# A nanobody against an AsnC family regulator

Our target is an AsnC family transcriptional regulator from Rhodobacterales.

Target sequence: MRCVFVQFRCMPGKTYEVADAIYDREVVSELYSTSGDYDLIAKVYVPADQDVGRFLSENLFDIPGIQRTLTTMTFKAF

Starting nanobody, numbered sequentially along the chain: QVQLQESGGGLVQPGGSLRLSCAASGFTISSAAMSWVRQAPGEGREWVSFIRARSGKTYYADSVKGRFTIARDNVKNTLYLLMDSLKSDDTAVYYCAKTVILYDGNLDLYWGQGTQVTVSS

The predicted pose of the binder on its target:
Amino acid sequence: MRCVFVQFRCMPGKTYEVADAIYDREVVSELYSTSGDYDLIAKVYVPADQDVGRFLSENLFDIPGIQRTLTTMTFKAF
Amino acid sequence: QVQLQESGGGLVQPGGSLRLSCAASGFTISSAAMSWVRQAPGEGREWVSFIRARSGKTYYADSVKGRFTIARDNVKNTLYLLMDSLKSDDTAVYYCAKTVILYDGNLDLYWGQGTQVTVSS
């Protein structure tokens, strides 16, 4: 499993609904609301043998109310 | 090149109906998730409806559920929003938007120009 962080900008008023849908996908270990340009940040587990972009698009990005995302790749956990 | 062109807006009385169209070019309409989003004067953008790529499963904001229908015509490559039982609160510019997965894996939206809907007596 690889760990990546995904930030979500949601349509106004949709952050809680998007957050609930993200949790229901069971690929996220941690999810927080954030200040700034994005509304949510998720810690996401991606199977090591899968393309990260495809995995995210198939499991997380097909949720109504998402305006934009930003994925931060990680290399090593300490 | 991706293009989205909305049409079908106008002035309508409360209780009336409209059909908005979003003509798509540069991609096959069924290959992308599509949204309708509206913006009333002085307000932020409000998500209205969403249709999934391929399967065509549909979703609606609570404020429009039961009154609005999102649909696509794969032959005409066009997205529709059928609006019934219109209320003054539905007055807004309506945009169609295409979900784009960028080559770096990030999600963004490609927006049309918008079409004005005005509901007033």

All the structures and outcomes here are computed predictions, and none has been tested by experiment.

## CDR3 along the target's strand

We begin with two mutations in the binder's CDR3, L107V and D108E. L107 rests against target F61, I66 and T69 and pairs its backbone with that of T69, while D108 forms a salt bridge with target R68. The variant ranks far worse than the start. It has no reliable placement on the target, and we cannot divide the blame between the mutations.

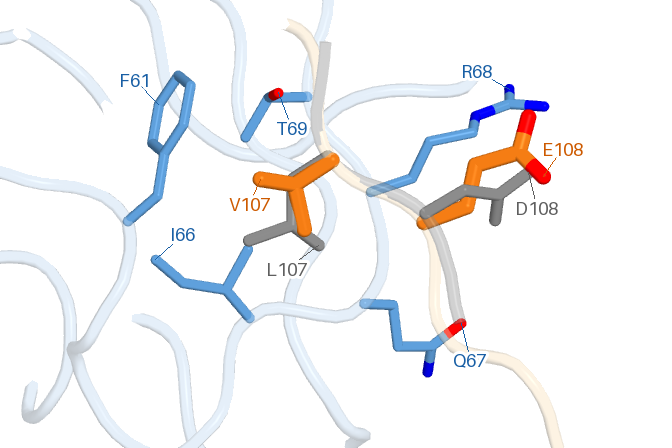
L107V and D108E near target F61, I66, R68 and T69, with old side chains gray, new ones orange and target residues blue. Here and below, any dashes link polar atoms that lie close in one sampled model; some don't hold up in repeat predictions, and the text doesn't count them.

Back on the starting design, L107K changes only the leucine touching target F61, I66 and T69. Predicted binding is far weaker. No dependable bound structure emerges, plausibly because a charge is costly to bury against F61 and I66.

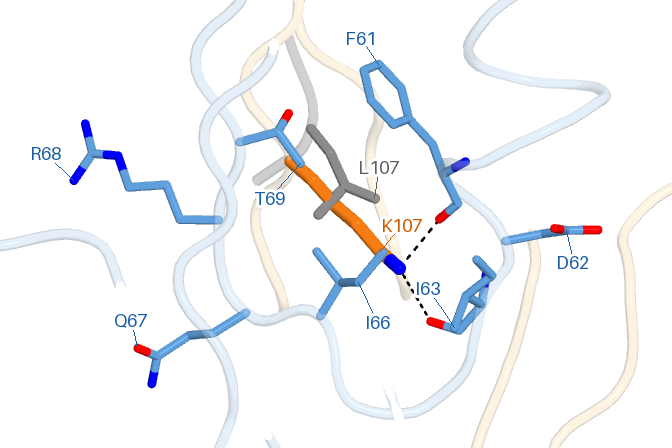
L107K among target F61, D62, I63, I66 and T69.

D108V replaces the aspartate that pairs with target R68. Predicted affinity decreases sharply. The new contacts are uncertain, but valine cannot form a salt bridge, which suggests that the charge pair matters.

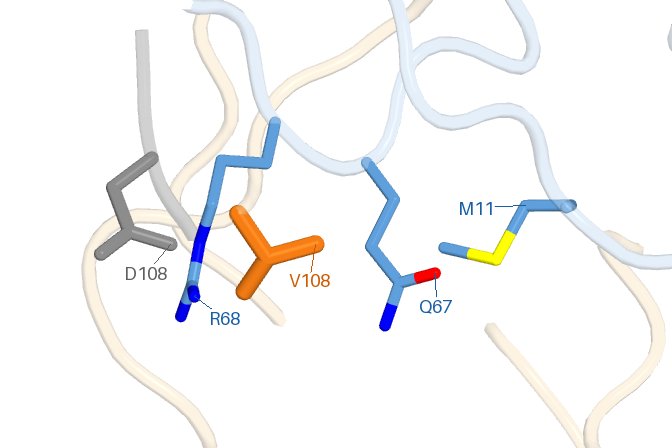
D108V, laid onto the earlier design's pose, near target M11, Q67 and R68.

L107M puts methionine in place of the leucine lying against target F61, I66 and T69. The modelled interaction gets stronger, and this variant becomes the current lead. M107 keeps those contacts and the backbone hydrogen bonds, and both it and binder D108 now press against target R68. A flexible, unbranched hydrophobic chain probably fits this surface more closely.

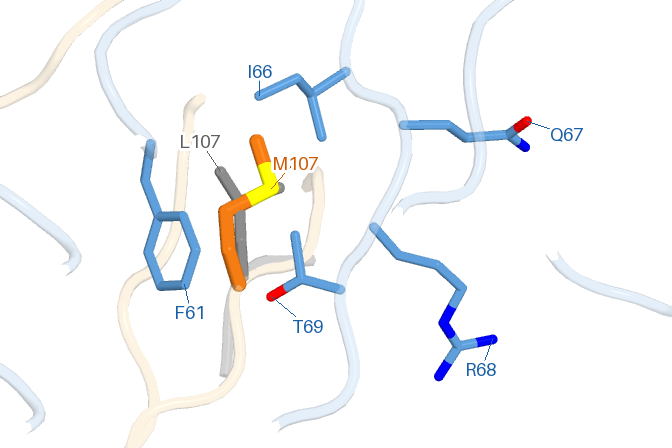
L107M beside target F61, I66, R68 and T69.

On that background we combine N106Y and M107R. N106 touches target T69 and L70 and hydrogen-bonds to the backbone of T71, while M107 covers the patch around target F61 and I66. The pair ranks far worse. The binding geometry is uncertain, and the cause could be the charge at 107, the bulk at 106, or both.

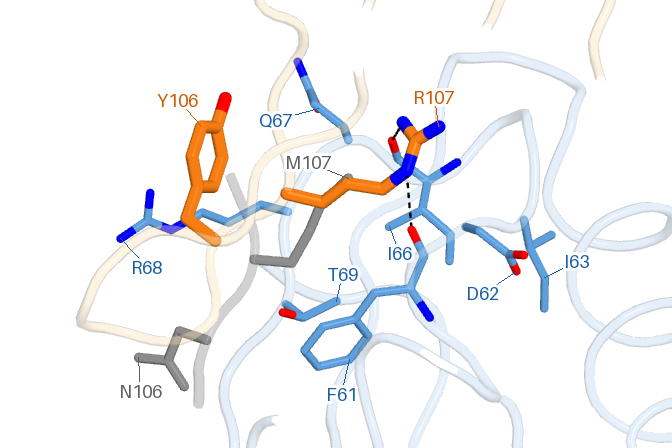
N106Y and M107R near target F61, D62, I66, R68 and T69.

## CDR1 beside target D62

A33N enlarges a binder alanine that only grazes target D62. Predicted affinity increases, so the current lead now carries both N33 and M107. The asparagine makes steady contact with D62, probably because its longer, polar side chain spans a gap that alanine leaves open.

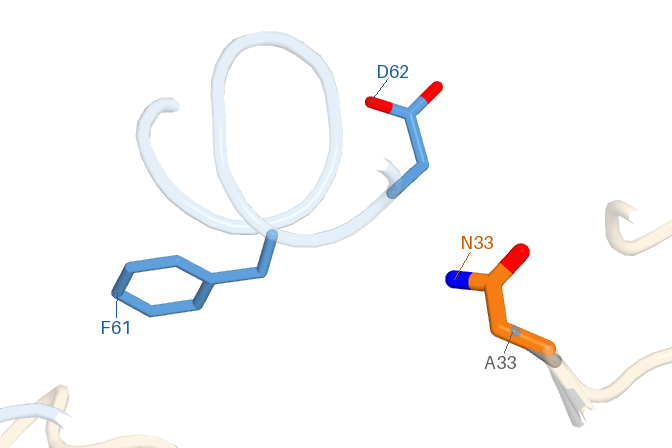
A33N next to target F61 and D62.

## The middle of CDR3

N106G removes the side chain that lies along target T69 and L70 and bonds to the T71 backbone. The modelled interaction gets much weaker. We have no trustworthy structure to inspect, but glycine presumably gives up those contacts and may also loosen the loop.

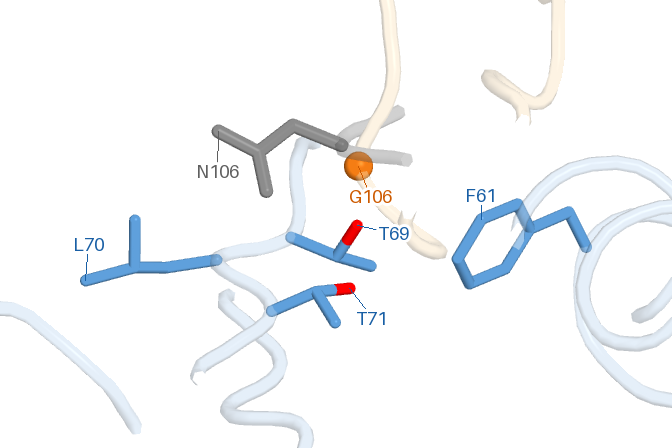
N106G, superimposed on the earlier design's pose, with target F61, T69, L70 and T71.

N106D gives the same residue, beside target T69, L70 and T71, a negative charge with little change of shape. This variant ranks worse than the current lead. D106 adds hydrogen bonds to T69 and T71, yet binder G105 loses its backbone bond to T71, and M107 loses touch with target R68. The new bonds may not repay those losses and the cost of partly burying a charge.

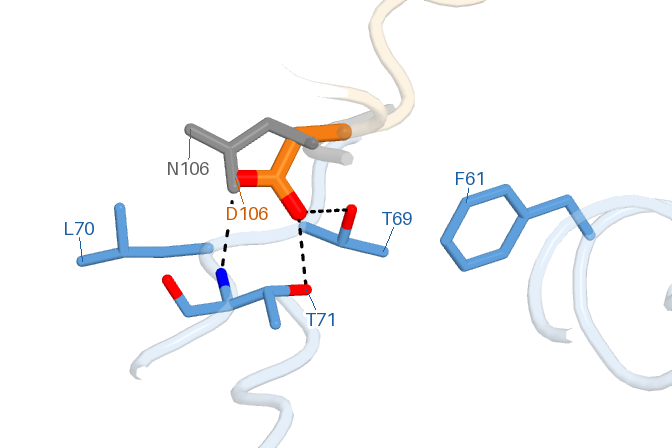
N106D alongside target F61, T69, L70 and T71.

Y103P replaces a binder tyrosine that has no lasting contact with the target. Predicted binding is essentially unchanged, and we keep Y103. Proline makes no lasting contact either. The bond from binder G105 to target T71 disappears here too, so its loss alone is unlikely to explain the N106D result.

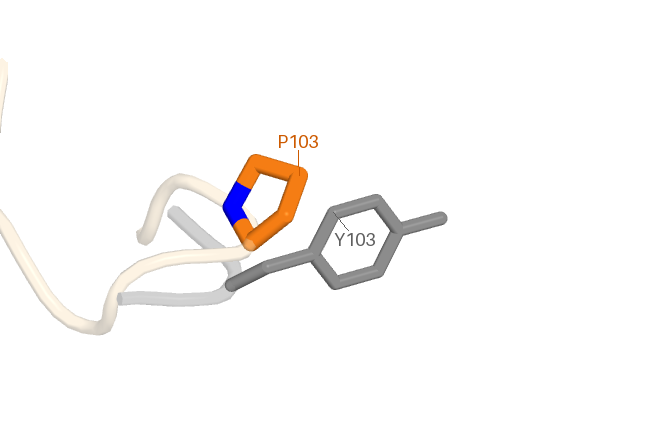
Y103P, with no target residue close enough to draw.

## CDR2 away from the contact surface

R54S and S55D change two binder residues, neither in steady contact with the target. Predicted binding is stronger, and both mutations join the current lead. The new residues also stay off the target, and binder R52 loses its salt bridge to target D62, so the contacts do not explain the gain. The loop's more negative charge might contribute, but we cannot credit either mutation alone.

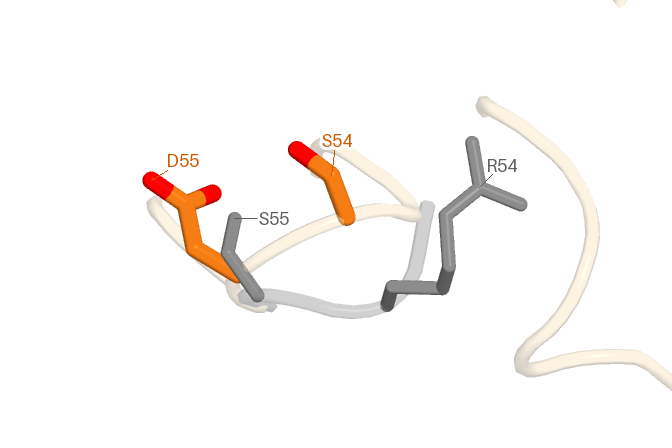
R54S and S55D, with no target residue near enough to show.

## Around target F61 and P64

In CDR3, I101L rearranges the branching of a side chain that touches target S57 and F61. The variant ranks about the same, and I101 stays. Leucine keeps both contacts and also reaches target G53. Either hydrophobic shape seems to serve, and an added contact need not bring a benefit.

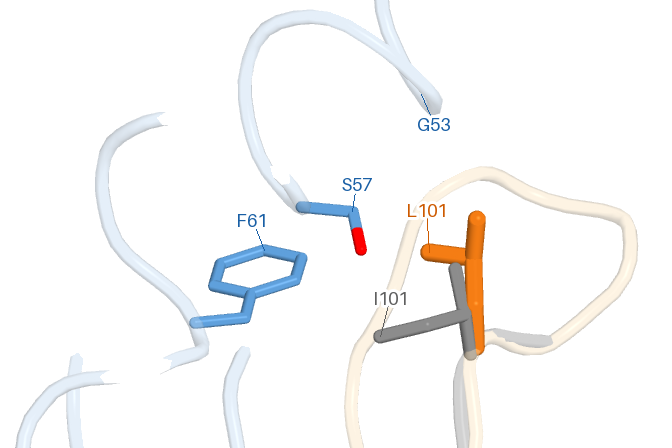
I101L facing target G53, S57 and F61.

In CDR2, F50I replaces an aromatic ring that lies against target D62 and P64. We see a large decrease in predicted affinity. Isoleucine still meets P64 but misses D62, suggesting that the broad ring is needed to cover both.

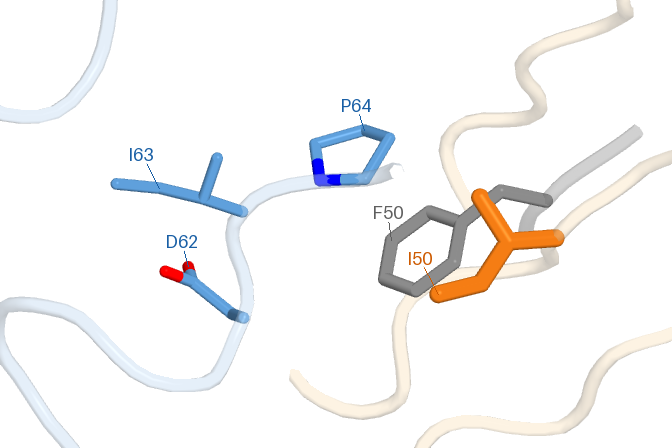
F50I beside target D62, I63 and P64.

M107K takes us back to the CDR3 methionine that contacts target F61, I66, R68 and T69. Against the current lead, it ranks far worse. As with the earlier lysine, the binder cannot be placed reliably. Lysine is long and unbranched like methionine, so its charge is the likely problem.

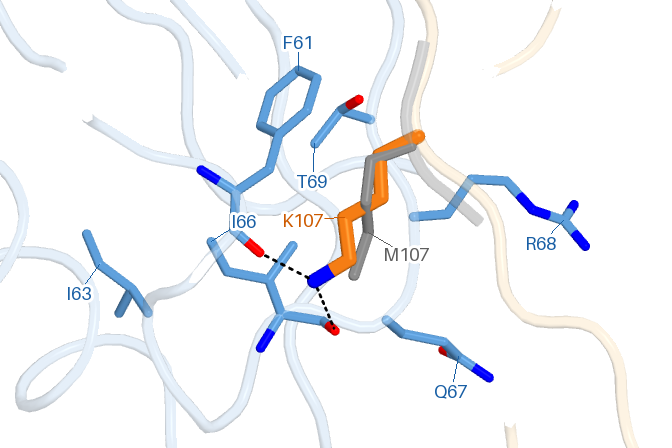
M107K among target F61, I63, I66, R68 and T69.

F50M exchanges the ring on target D62 and P64 for a flexible chain. Predicted binding is weaker, though the drop is smaller than with isoleucine. M50 touches only P64, while binder R52 regains its salt bridge to D62. Hydrophobic character alone apparently cannot stand in for the ring's shape.

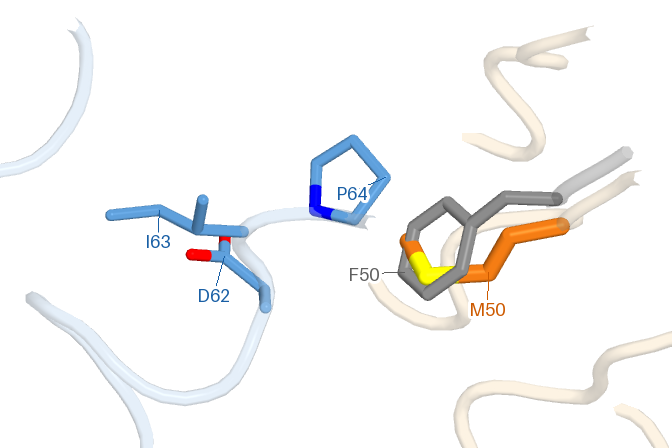
F50M near target D62, I63 and P64.

M107E brings an acid to the binder position that covers target F61, I66, R68 and T69. The modelled interaction gets far weaker. No convincing bound arrangement appears, despite the positive R68 nearby. Taken with lysine, this suggests that the patch rejects charge of either sign.

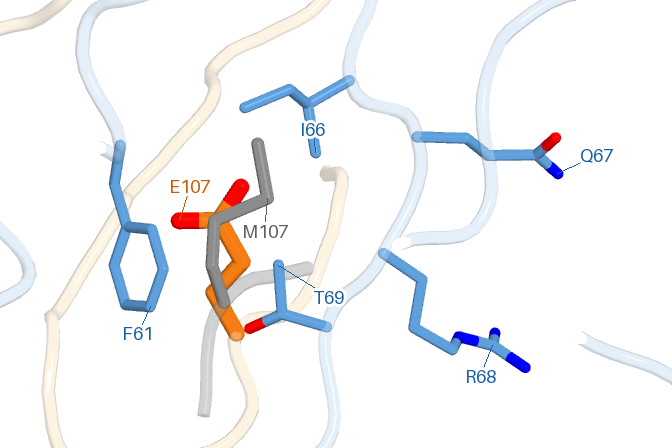
M107E, laid onto the earlier design's pose, with target F61, I66, R68 and T69.

M107I offers target F61, I66, R68 and T69 a different hydrophobic partner in place of methionine. Predicted affinity decreases steeply. I107 keeps the backbone bonds to T69 but no longer reaches R68. Binder N33 also loses target D62, and binder I101 loses target S57 and F61, although N106 gains hydrogen bonds and R52 recovers its salt bridge. Branching next to the backbone may shift how the whole binder sits.

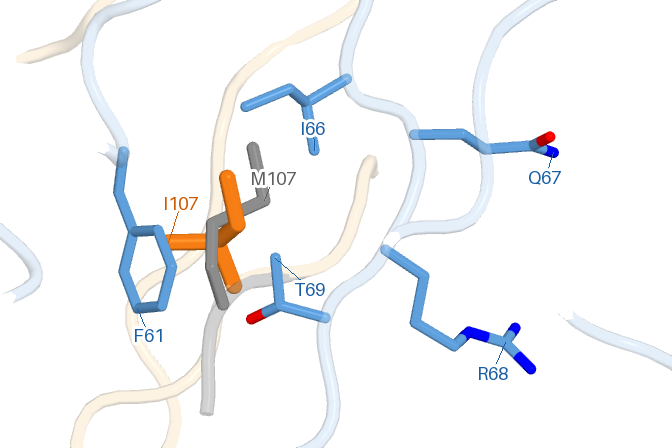
M107I beside target F61, I66, R68 and T69.

In CDR2, Y59V shortens a tyrosine that leans on target P64. The variant ranks worse, leaving the current lead in place. Valine still touches P64, and the salt bridge from binder R52 to target D62 returns. Aromatic rings often stack well against proline, and valine probably offers it less surface.

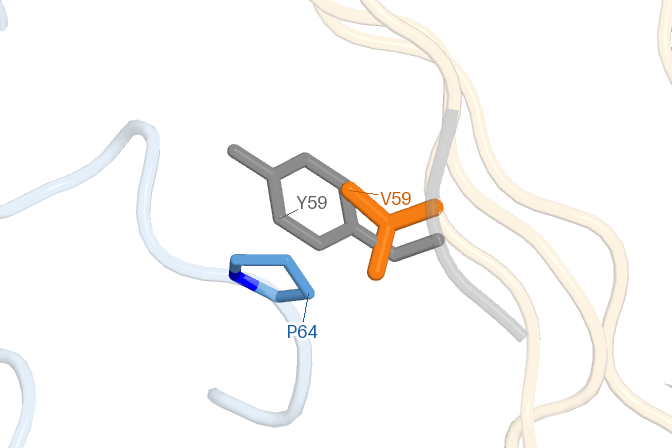
Y59V next to target P64.

## The interface as a whole

The best design of the series carries A33N, R54S, S55D and L107M. It ranks far better than the start, and its interface is predicted with confidence.

Its sequence: QVQLQESGGGLVQPGGSLRLSCAASGFTISSANMSWVRQAPGEGREWVSFIRASDGKTYYADSVKGRFTIARDNVKNTLYLLMDSLKSDDTAVYYCAKTVILYDGNMDLYWGQGTQVTVSS

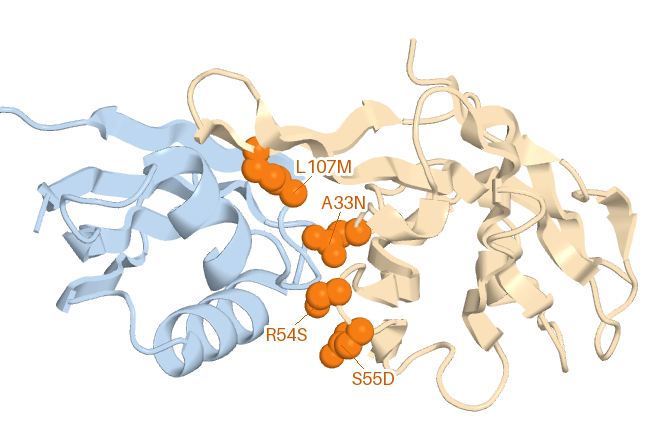
The final complex, with the target pale blue, the binder pale orange and the side chains that differ from the start as orange spheres.

So what does this target want from a binder? The predictions favor a CDR3 that pairs its backbone with target T69 and sets a hydrophobic side chain at position 107 against target F61 and I66. Methionine ranks best there, followed by leucine. On either side, they favor asparagine at 106, bonding to the backbone of target T71, and aspartate at 108, pairing with target R68. Binder position 101 accepts isoleucine or leucine.

Around target D62 and P64, the predictions favor aromatic rings at binder positions 50 and 59, and asparagine over alanine at 33. Binder S54 and D55 are favored as a pair, for reasons the contacts leave open. The binder's framework residues V37 and W47 cover target M11, and its L109 meets target Q67, but no variant tests them.

The predictions argue against charge or branching next to the backbone at 107, glycine or aspartate at 106, valine at 108, and removing either CDR2 ring. They also give little reason to chase the salt bridge between binder R52 and target D62, which appears in several lower-ranked variants and is absent from the best.